A binder at this site has to cover greasy and charged surface at once. The target, a MADS-box domain-containing protein from Mesangiospermae, presents strands rich in phenylalanine and other hydrophobic residues beside a helix bearing arginine, lysine and glutamate. Burying the hydrophobic patches can pay, but burying a charge without a partner is costly.

Target sequence: MAGKRERIAIRRIDNLAARQVTFSKRRRGLFKKAEELSILCDAEVGLVVFSATGKLFNFASSRT

Starting antibody Fv: VH: EVQLQQSGAELVRAGSSVKMSCKASGYTSTYSVTNWVKQRPGQGLEWIGYISMESGGTKYNEKFKGKTTLTVDKSSSTAYMQLRSLTSEDSAVYFCARQGVPPISQVGYYWGQGTTLTVSS VL: DIQMTQTTSSLSASLGDRVTISCRASQDVYKQLNWYQQKPDGTVSLLIYYSNSLQSGVPSRFSGSGSGTDYSLTISNLEQEDIATYFCQQSEDDPDTFGGGTKLEIK

The predicted pose of the binder on its target:
């Protein structure tokens, strides 16, 4: 059992302020990756993300 | 096609309250929020807040807390905004705006036509 | 609150011209930047979302660009129907905030 690092489980964040900060950071990263996928691989990509309060964030590649 | 129909122009006395409506027709997402925006003549746009059409949960710009109350009637897809203790500073055009949830590449923001509020002394 | 600044409040141009309207945010908005058109009759519609994505039904002569704090809207081949006021808006952080607007006139 020596040398194995315990992985952090993906669980709901209970603290509301921390949850909101994490949502913004993770959404920004997701949209950046989608944009990179579109550019690097010539892919047509669209994303729609709703926050817990229902605010909508969207991305679409500039194709056609 | 999503359309937002706002209630008609209002002329009211200072010190009173007014309640205006924003009704959606066509395809809309129940997950989206209805935003409210103020535009005074010759001035920019100020975000007032939003209300969840599904839950009735609200978020207010701190500037408008105490001035405004946002509510919904989910069964009629209608959002309401009440303004109280009216002054001449409240004279403006008030817009509602929602997002439809079309195919992802066609997500858009739909604005109502605006409600003109005139507050007389 | 994130302040949005459009330093040009009024712009005059000729039919067929290409114009660029600038918008600056007081902090990074991570391309959560939209452009709206308000026609003289007061009607408001979305042109551009996510800095440079064209809304369905909007003519391709409209384009957006920018990242970080600096964004712009470009209108090519100006037409009479482009007489309007143009607003930028950030939706990264609550409260959403708008630029002061740029009124475009055709001379």

Residues are numbered sequentially along each chain, not by an antibody convention. Every structure here, and every gain, loss or tie, is a computed estimate rather than a measurement. Each mutant is compared with the parent sequence, the best design up to that point.

## Mutant 1

Light-chain Asn52Ser and Ser53Ala, in CDR-L2, have a neutral predicted effect. Asn52 only grazes target Ser62, and serine finds no lasting partner. Ala53 lacks the hydroxyl with which Ser53 hydrogen-bonds to the target Ala60 backbone, so that bond appears dispensable. The parent stays.

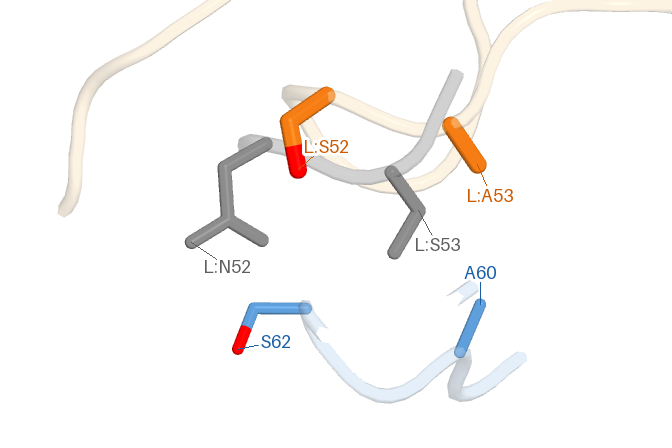
Light-chain Asn52Ser and Ser53Ala near target Ala60 and Ser62, with old side chains gray, new ones orange and target residues blue. Here and below, any dashes link polar atoms that lie close in one sampled model; the discussion ignores those that don't recur across predictions.

## Mutant 2

Light-chain Tyr30Asn and Tyr49Lys are predicted to diminish binding and are dropped. In the parent, CDR-L1 Tyr30 lies against target Arg28 and framework Tyr49 against target Asn58. The mutant cannot be placed reliably on the target, so its contacts are unknown and neither swap can be singled out.

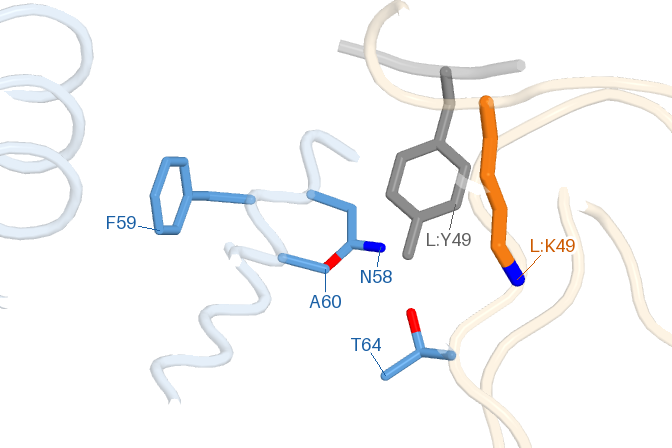
Light-chain Tyr49Lys with target Asn58, Phe59, Ala60 and Thr64.

## Mutant 3

With light-chain Gln32Tyr and Tyr50Val, the design is inferior by the score. The parent, which is retained, rests Gln32 on target Phe57 and Tyr50 on target Phe31 and Phe59. Enlarging one side chain while shrinking the other may spoil the fit to this aromatic patch, but the modelled binding mode is too uncertain to tell.

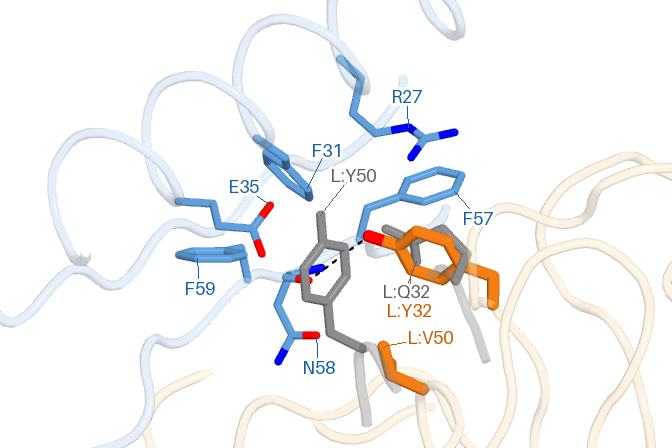
Light-chain Gln32Tyr and Tyr50Val near target Phe31, Phe57 and Phe59.

## Mutant 4

Light-chain Tyr49Phe and Tyr50Glu leave predicted binding about level. Phe49 loses steady contact with target Asn58, while Glu50 lies against that asparagine instead of target Phe31 and Phe59. The contacts do not explain why giving up the aromatic packing costs so little. Neither swap is kept.

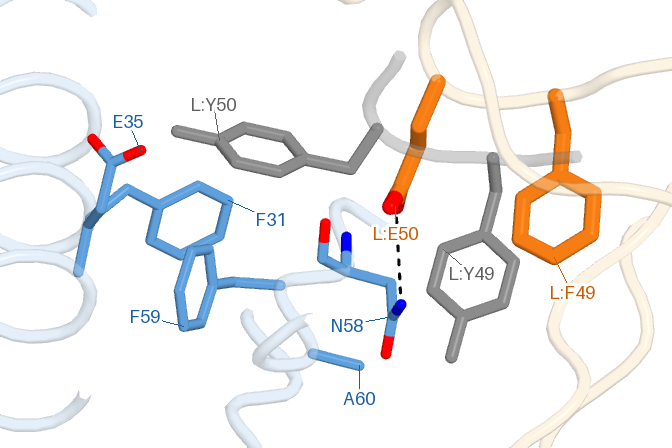
Light-chain Tyr49Phe and Tyr50Glu near target Phe31, Asn58 and Phe59.

## Mutant 5

Heavy-chain Val101Trp, in CDR-H3, is not expected to change affinity appreciably and is set aside. Tryptophan touches target Phe50, as valine does. Meanwhile heavy-chain Tyr31 loses that phenylalanine and heavy-chain Tyr50 loses target Lys55, so the larger ring may simply trade some packing for other packing.

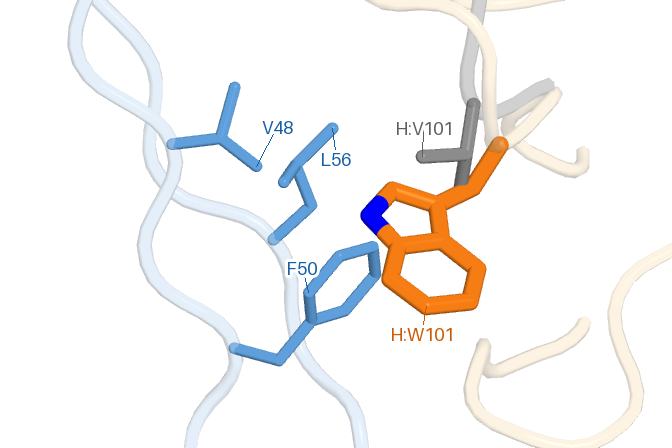
Heavy-chain Val101Trp with target Val48, Phe50 and Leu56.

## Mutant 6

Light-chain Ser53Val ties with the parent by the score and is not adopted. Nonpolar contact with target Ala60 replaces the hydrogen bond to its backbone, again suggesting that the hydroxyl is optional. As in mutants 1 and 4, heavy-chain Ile104 loses target Val48 with no evident net penalty.

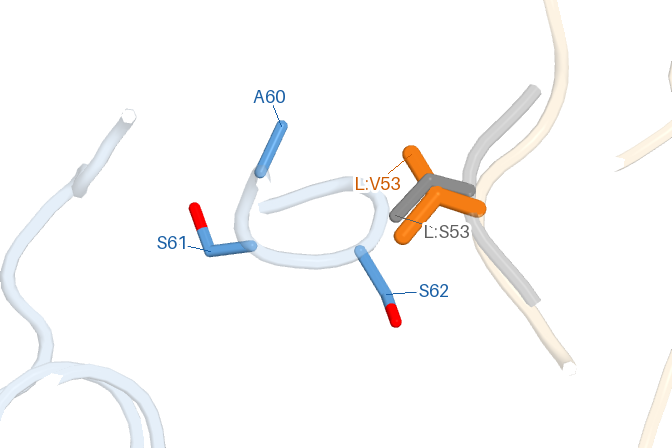
Light-chain Ser53Val beside target Ala60, Ser61 and Ser62.

## Mutant 7

For light-chain Ser53Val with Glu92Trp, the predicted effect is neutral. CDR-L3 Glu92 forms salt bridges with target Arg27 and Arg28, whereas tryptophan lies across target Arg28, Phe31 and Lys32 and hydrogen-bonds to Arg27 through its backbone.

The antibody shifts, bringing Val53 against target Arg63 and heavy-chain Ser52 against target Thr53, and breaking the salt bridge from light-chain Lys31 to target Glu35. New packing plausibly offsets the lost charge pairs. The parent stays.

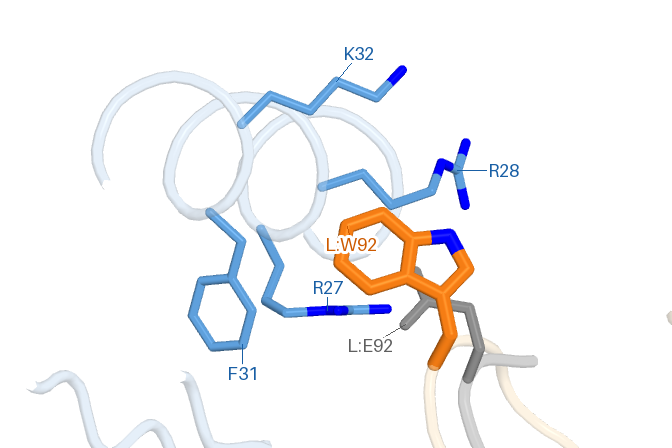
Light-chain Glu92Trp with target Arg27, Arg28, Phe31 and Lys32, the old binder overlaid on the new pose.

## Mutant 8

Heavy-chain Tyr31His and light-chain Ser53Gly make little difference to predicted binding and are not kept. In CDR-H1, histidine takes over tyrosine's contact with target Phe50, suggesting that a smaller ring suffices. Gly53 merely brushes target Ala60, without serine's hydrogen bond.

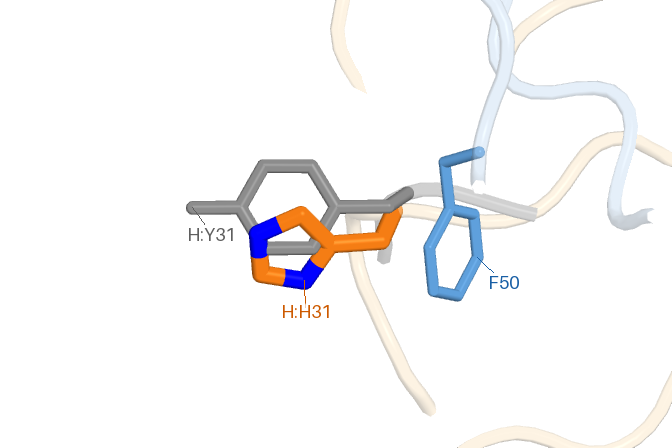
Heavy-chain Tyr31His beside target Phe50.

## Mutant 9

Light-chain Glu92Asp and Asp94Glu, both in CDR-L3, are expected to enhance affinity. The shorter Asp92 keeps the salt bridges to target Arg27 and Arg28 and adds a backbone hydrogen bond to Arg27. The longer Glu94 still pairs with target Lys55, and light-chain Lys31 now packs against target Glu35.

Charge is unchanged, so better-matched reach is a likely explanation, though the credit belongs to the pair. This mutant becomes the parent sequence.

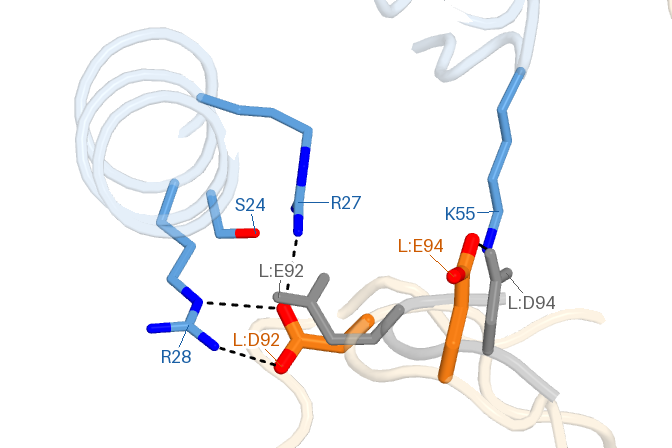
Light-chain Glu92Asp and Asp94Glu with target Arg27, Arg28 and Lys55.

## Mutant 10

The predicted effect of heavy-chain Tyr50Thr and Val101Ile is negative, and both are discarded. CDR-H2 Tyr50 hydrogen-bonds to target Thr53 and lies against it and Lys55, which threonine is probably too short to do. Ile101 also makes no sustained contact, so either swap may contribute.

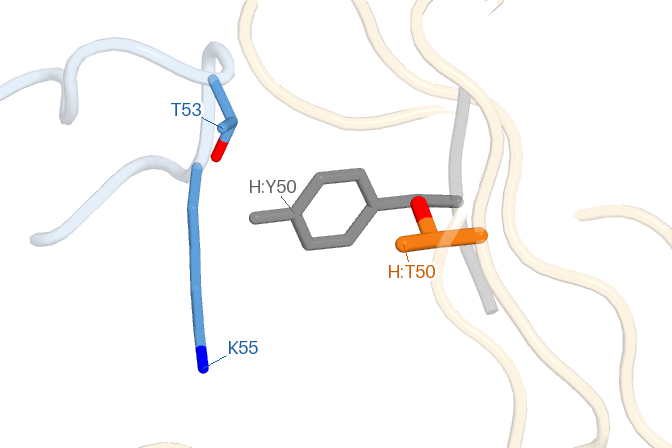
Heavy-chain Tyr50Thr near target Thr53 and Lys55.

## Mutant 11

Light-chain Tyr50Phe is inferior by the score. Only a hydroxyl is removed, and the ring still meets target Phe31 and Phe59, so the contacts leave the loss unexplained. Some polarity may help here, which would fit the tolerated glutamate of mutant 4. Tyrosine stays.

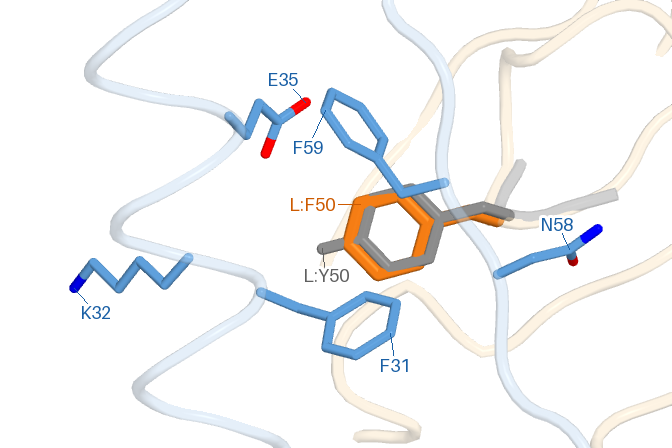
Light-chain Tyr50Phe near target Phe31, Glu35 and Phe59.

## Mutant 12

Heavy-chain Gln99Asn, in CDR-H3, is predicted to boost binding and joins the parent sequence. In the preceding parent, glutamine both touches target Leu56 and hydrogen-bonds to its backbone, while asparagine keeps only the packing. The shorter amide may fit more comfortably, but the contacts alone do not account for the gain.

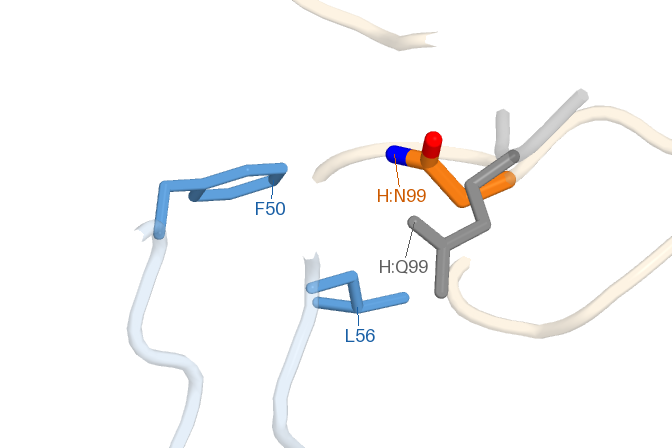
Heavy-chain Gln99Asn with target Phe50 and Leu56.

## Mutant 13

Heavy-chain Tyr50Glu and Val107Ser are expected to reduce affinity and are not carried forward. Ser107 keeps valine's contact with target Leu56 and hydrogen-bonds to target Asn58, as does the backbone of heavy-chain Ser105. However, Glu50 holds neither target Thr53 nor Lys55, despite the lysine's opposite charge, and light-chain Tyr49 loses target Phe59. The new polar bonds apparently cannot repay these losses.

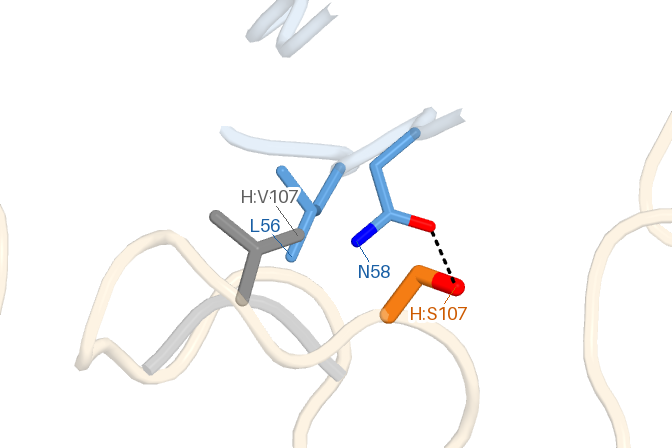
Heavy-chain Val107Ser with target Leu56 and Asn58, the old binder overlaid on the new pose.

## Mutant 14

Heavy-chain Val33Ser, in CDR-H1, is even with the parent by the score. Valine rests on target Gly54, whereas serine hydrogen-bonds to its backbone, and heavy-chain Tyr31 slips off target Phe50. The polar gain and packing losses seem to cancel, and valine remains.

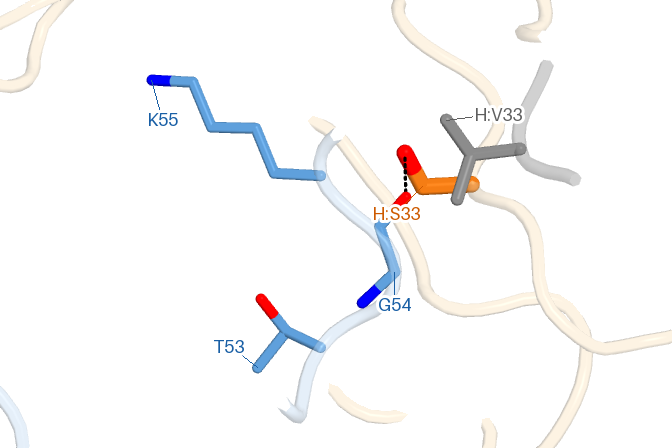
Heavy-chain Val33Ser beside target Thr53, Gly54 and Lys55.

## Mutant 15

Light-chain Ser53His and Glu94Asp are predicted to diminish binding sharply. Histidine trades serine's bond to target Ala60 for contact with target Phe59, which light-chain Tyr49 loses. Asp94 still pairs with target Lys55, but heavy-chain Tyr50 stops packing against target Thr53. Crowding by histidine and the shorter reach of aspartate could both matter. Neither swap is kept.

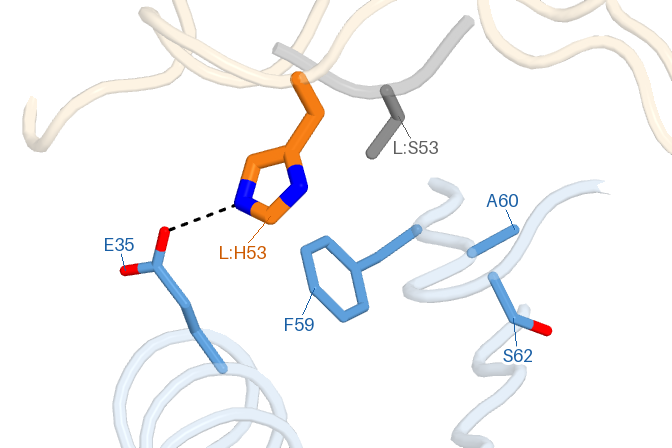
Light-chain Ser53His near target Phe59, Ala60 and Ser62.

## Mutant 16

Heavy-chain Ser52Asn with light-chain Ser91Thr is superior by the score and becomes the parent sequence. In CDR-H2, Ser52 hardly reaches target Thr53, while the longer asparagine hydrogen-bonds to its backbone. Thr91 preserves serine's backbone bond to target Lys55. The added bond is a plausible cause, although neither swap is tested alone.

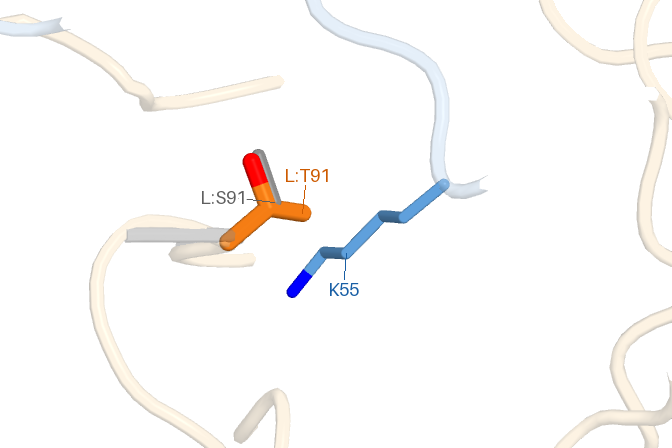
Light-chain Ser91Thr beside target Lys55.

## Mutant 17

For heavy-chain Tyr109Phe with light-chain Tyr30Arg, the predicted effect is strongly negative, and the parent stands. Tyr109 only skims target Leu56, and phenylalanine has no stable contact. Arg30 lies against target Arg28 as tyrosine does, but brings two positive charges together. Repulsion is the likelier cause, though the pairing prevents certainty.

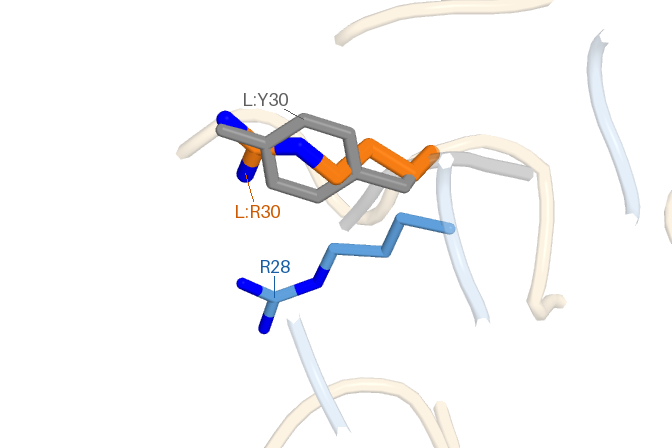
Light-chain Tyr30Arg beside target Arg28.

## The resulting design

The best design is mutant 16, carrying heavy-chain Ser52Asn and Gln99Asn and light-chain Ser91Thr, Glu92Asp and Asp94Glu. It is far superior to the start by the score, and its interface is modelled with confidence.

Final sequence: VH: EVQLQQSGAELVRAGSSVKMSCKASGYTSTYSVTNWVKQRPGQGLEWIGYINMESGGTKYNEKFKGKTTLTVDKSSSTAYMQLRSLTSEDSAVYFCARNGVPPISQVGYYWGQGTTLTVSS VL: DIQMTQTTSSLSASLGDRVTISCRASQDVYKQLNWYQQKPDGTVSLLIYYSNSLQSGVPSRFSGSGSGTDYSLTISNLEQEDIATYFCQQTDDEPDTFGGGTKLEIK

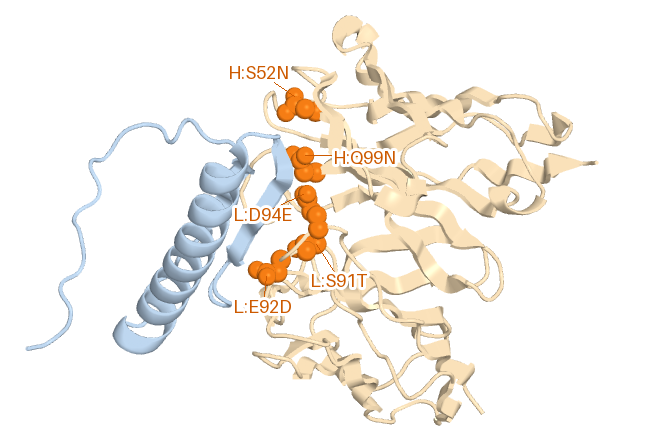
The whole final complex, with the target pale blue, the binder pale orange and side chains that differ from the start as orange spheres.

## What the predictions favor

The predictions favor acids of suitable length facing the target's basic residues: light-chain Asp92 for Arg27 and Arg28, and light-chain Glu94 and Asp96 for Lys55. Light-chain Lys31 complements target Glu35. Around target Thr53 and Lys55, the preferred arrangement combines heavy-chain Tyr50 and Asn52 with light-chain Thr91.

On the hydrophobic surface, they favor the short amide of heavy-chain Asn99 at target Leu56, and tyrosine over phenylalanine at light-chain position 50, facing target Phe31 and Phe59. Heavy-chain positions 31 and 33 and light-chain position 53 tolerate several small or similar side chains without gain.

Designs fare worse in the predictions when they put a positive charge beside target Arg28, remove heavy-chain Tyr50 or light-chain Tyr30, or combine light-chain His53 with Asp94, although all these warnings come from paired swaps. Extra bulk or an extra hydrogen bond is not enough in itself, and every retained swap is a modest change of length or shape that preserves charge.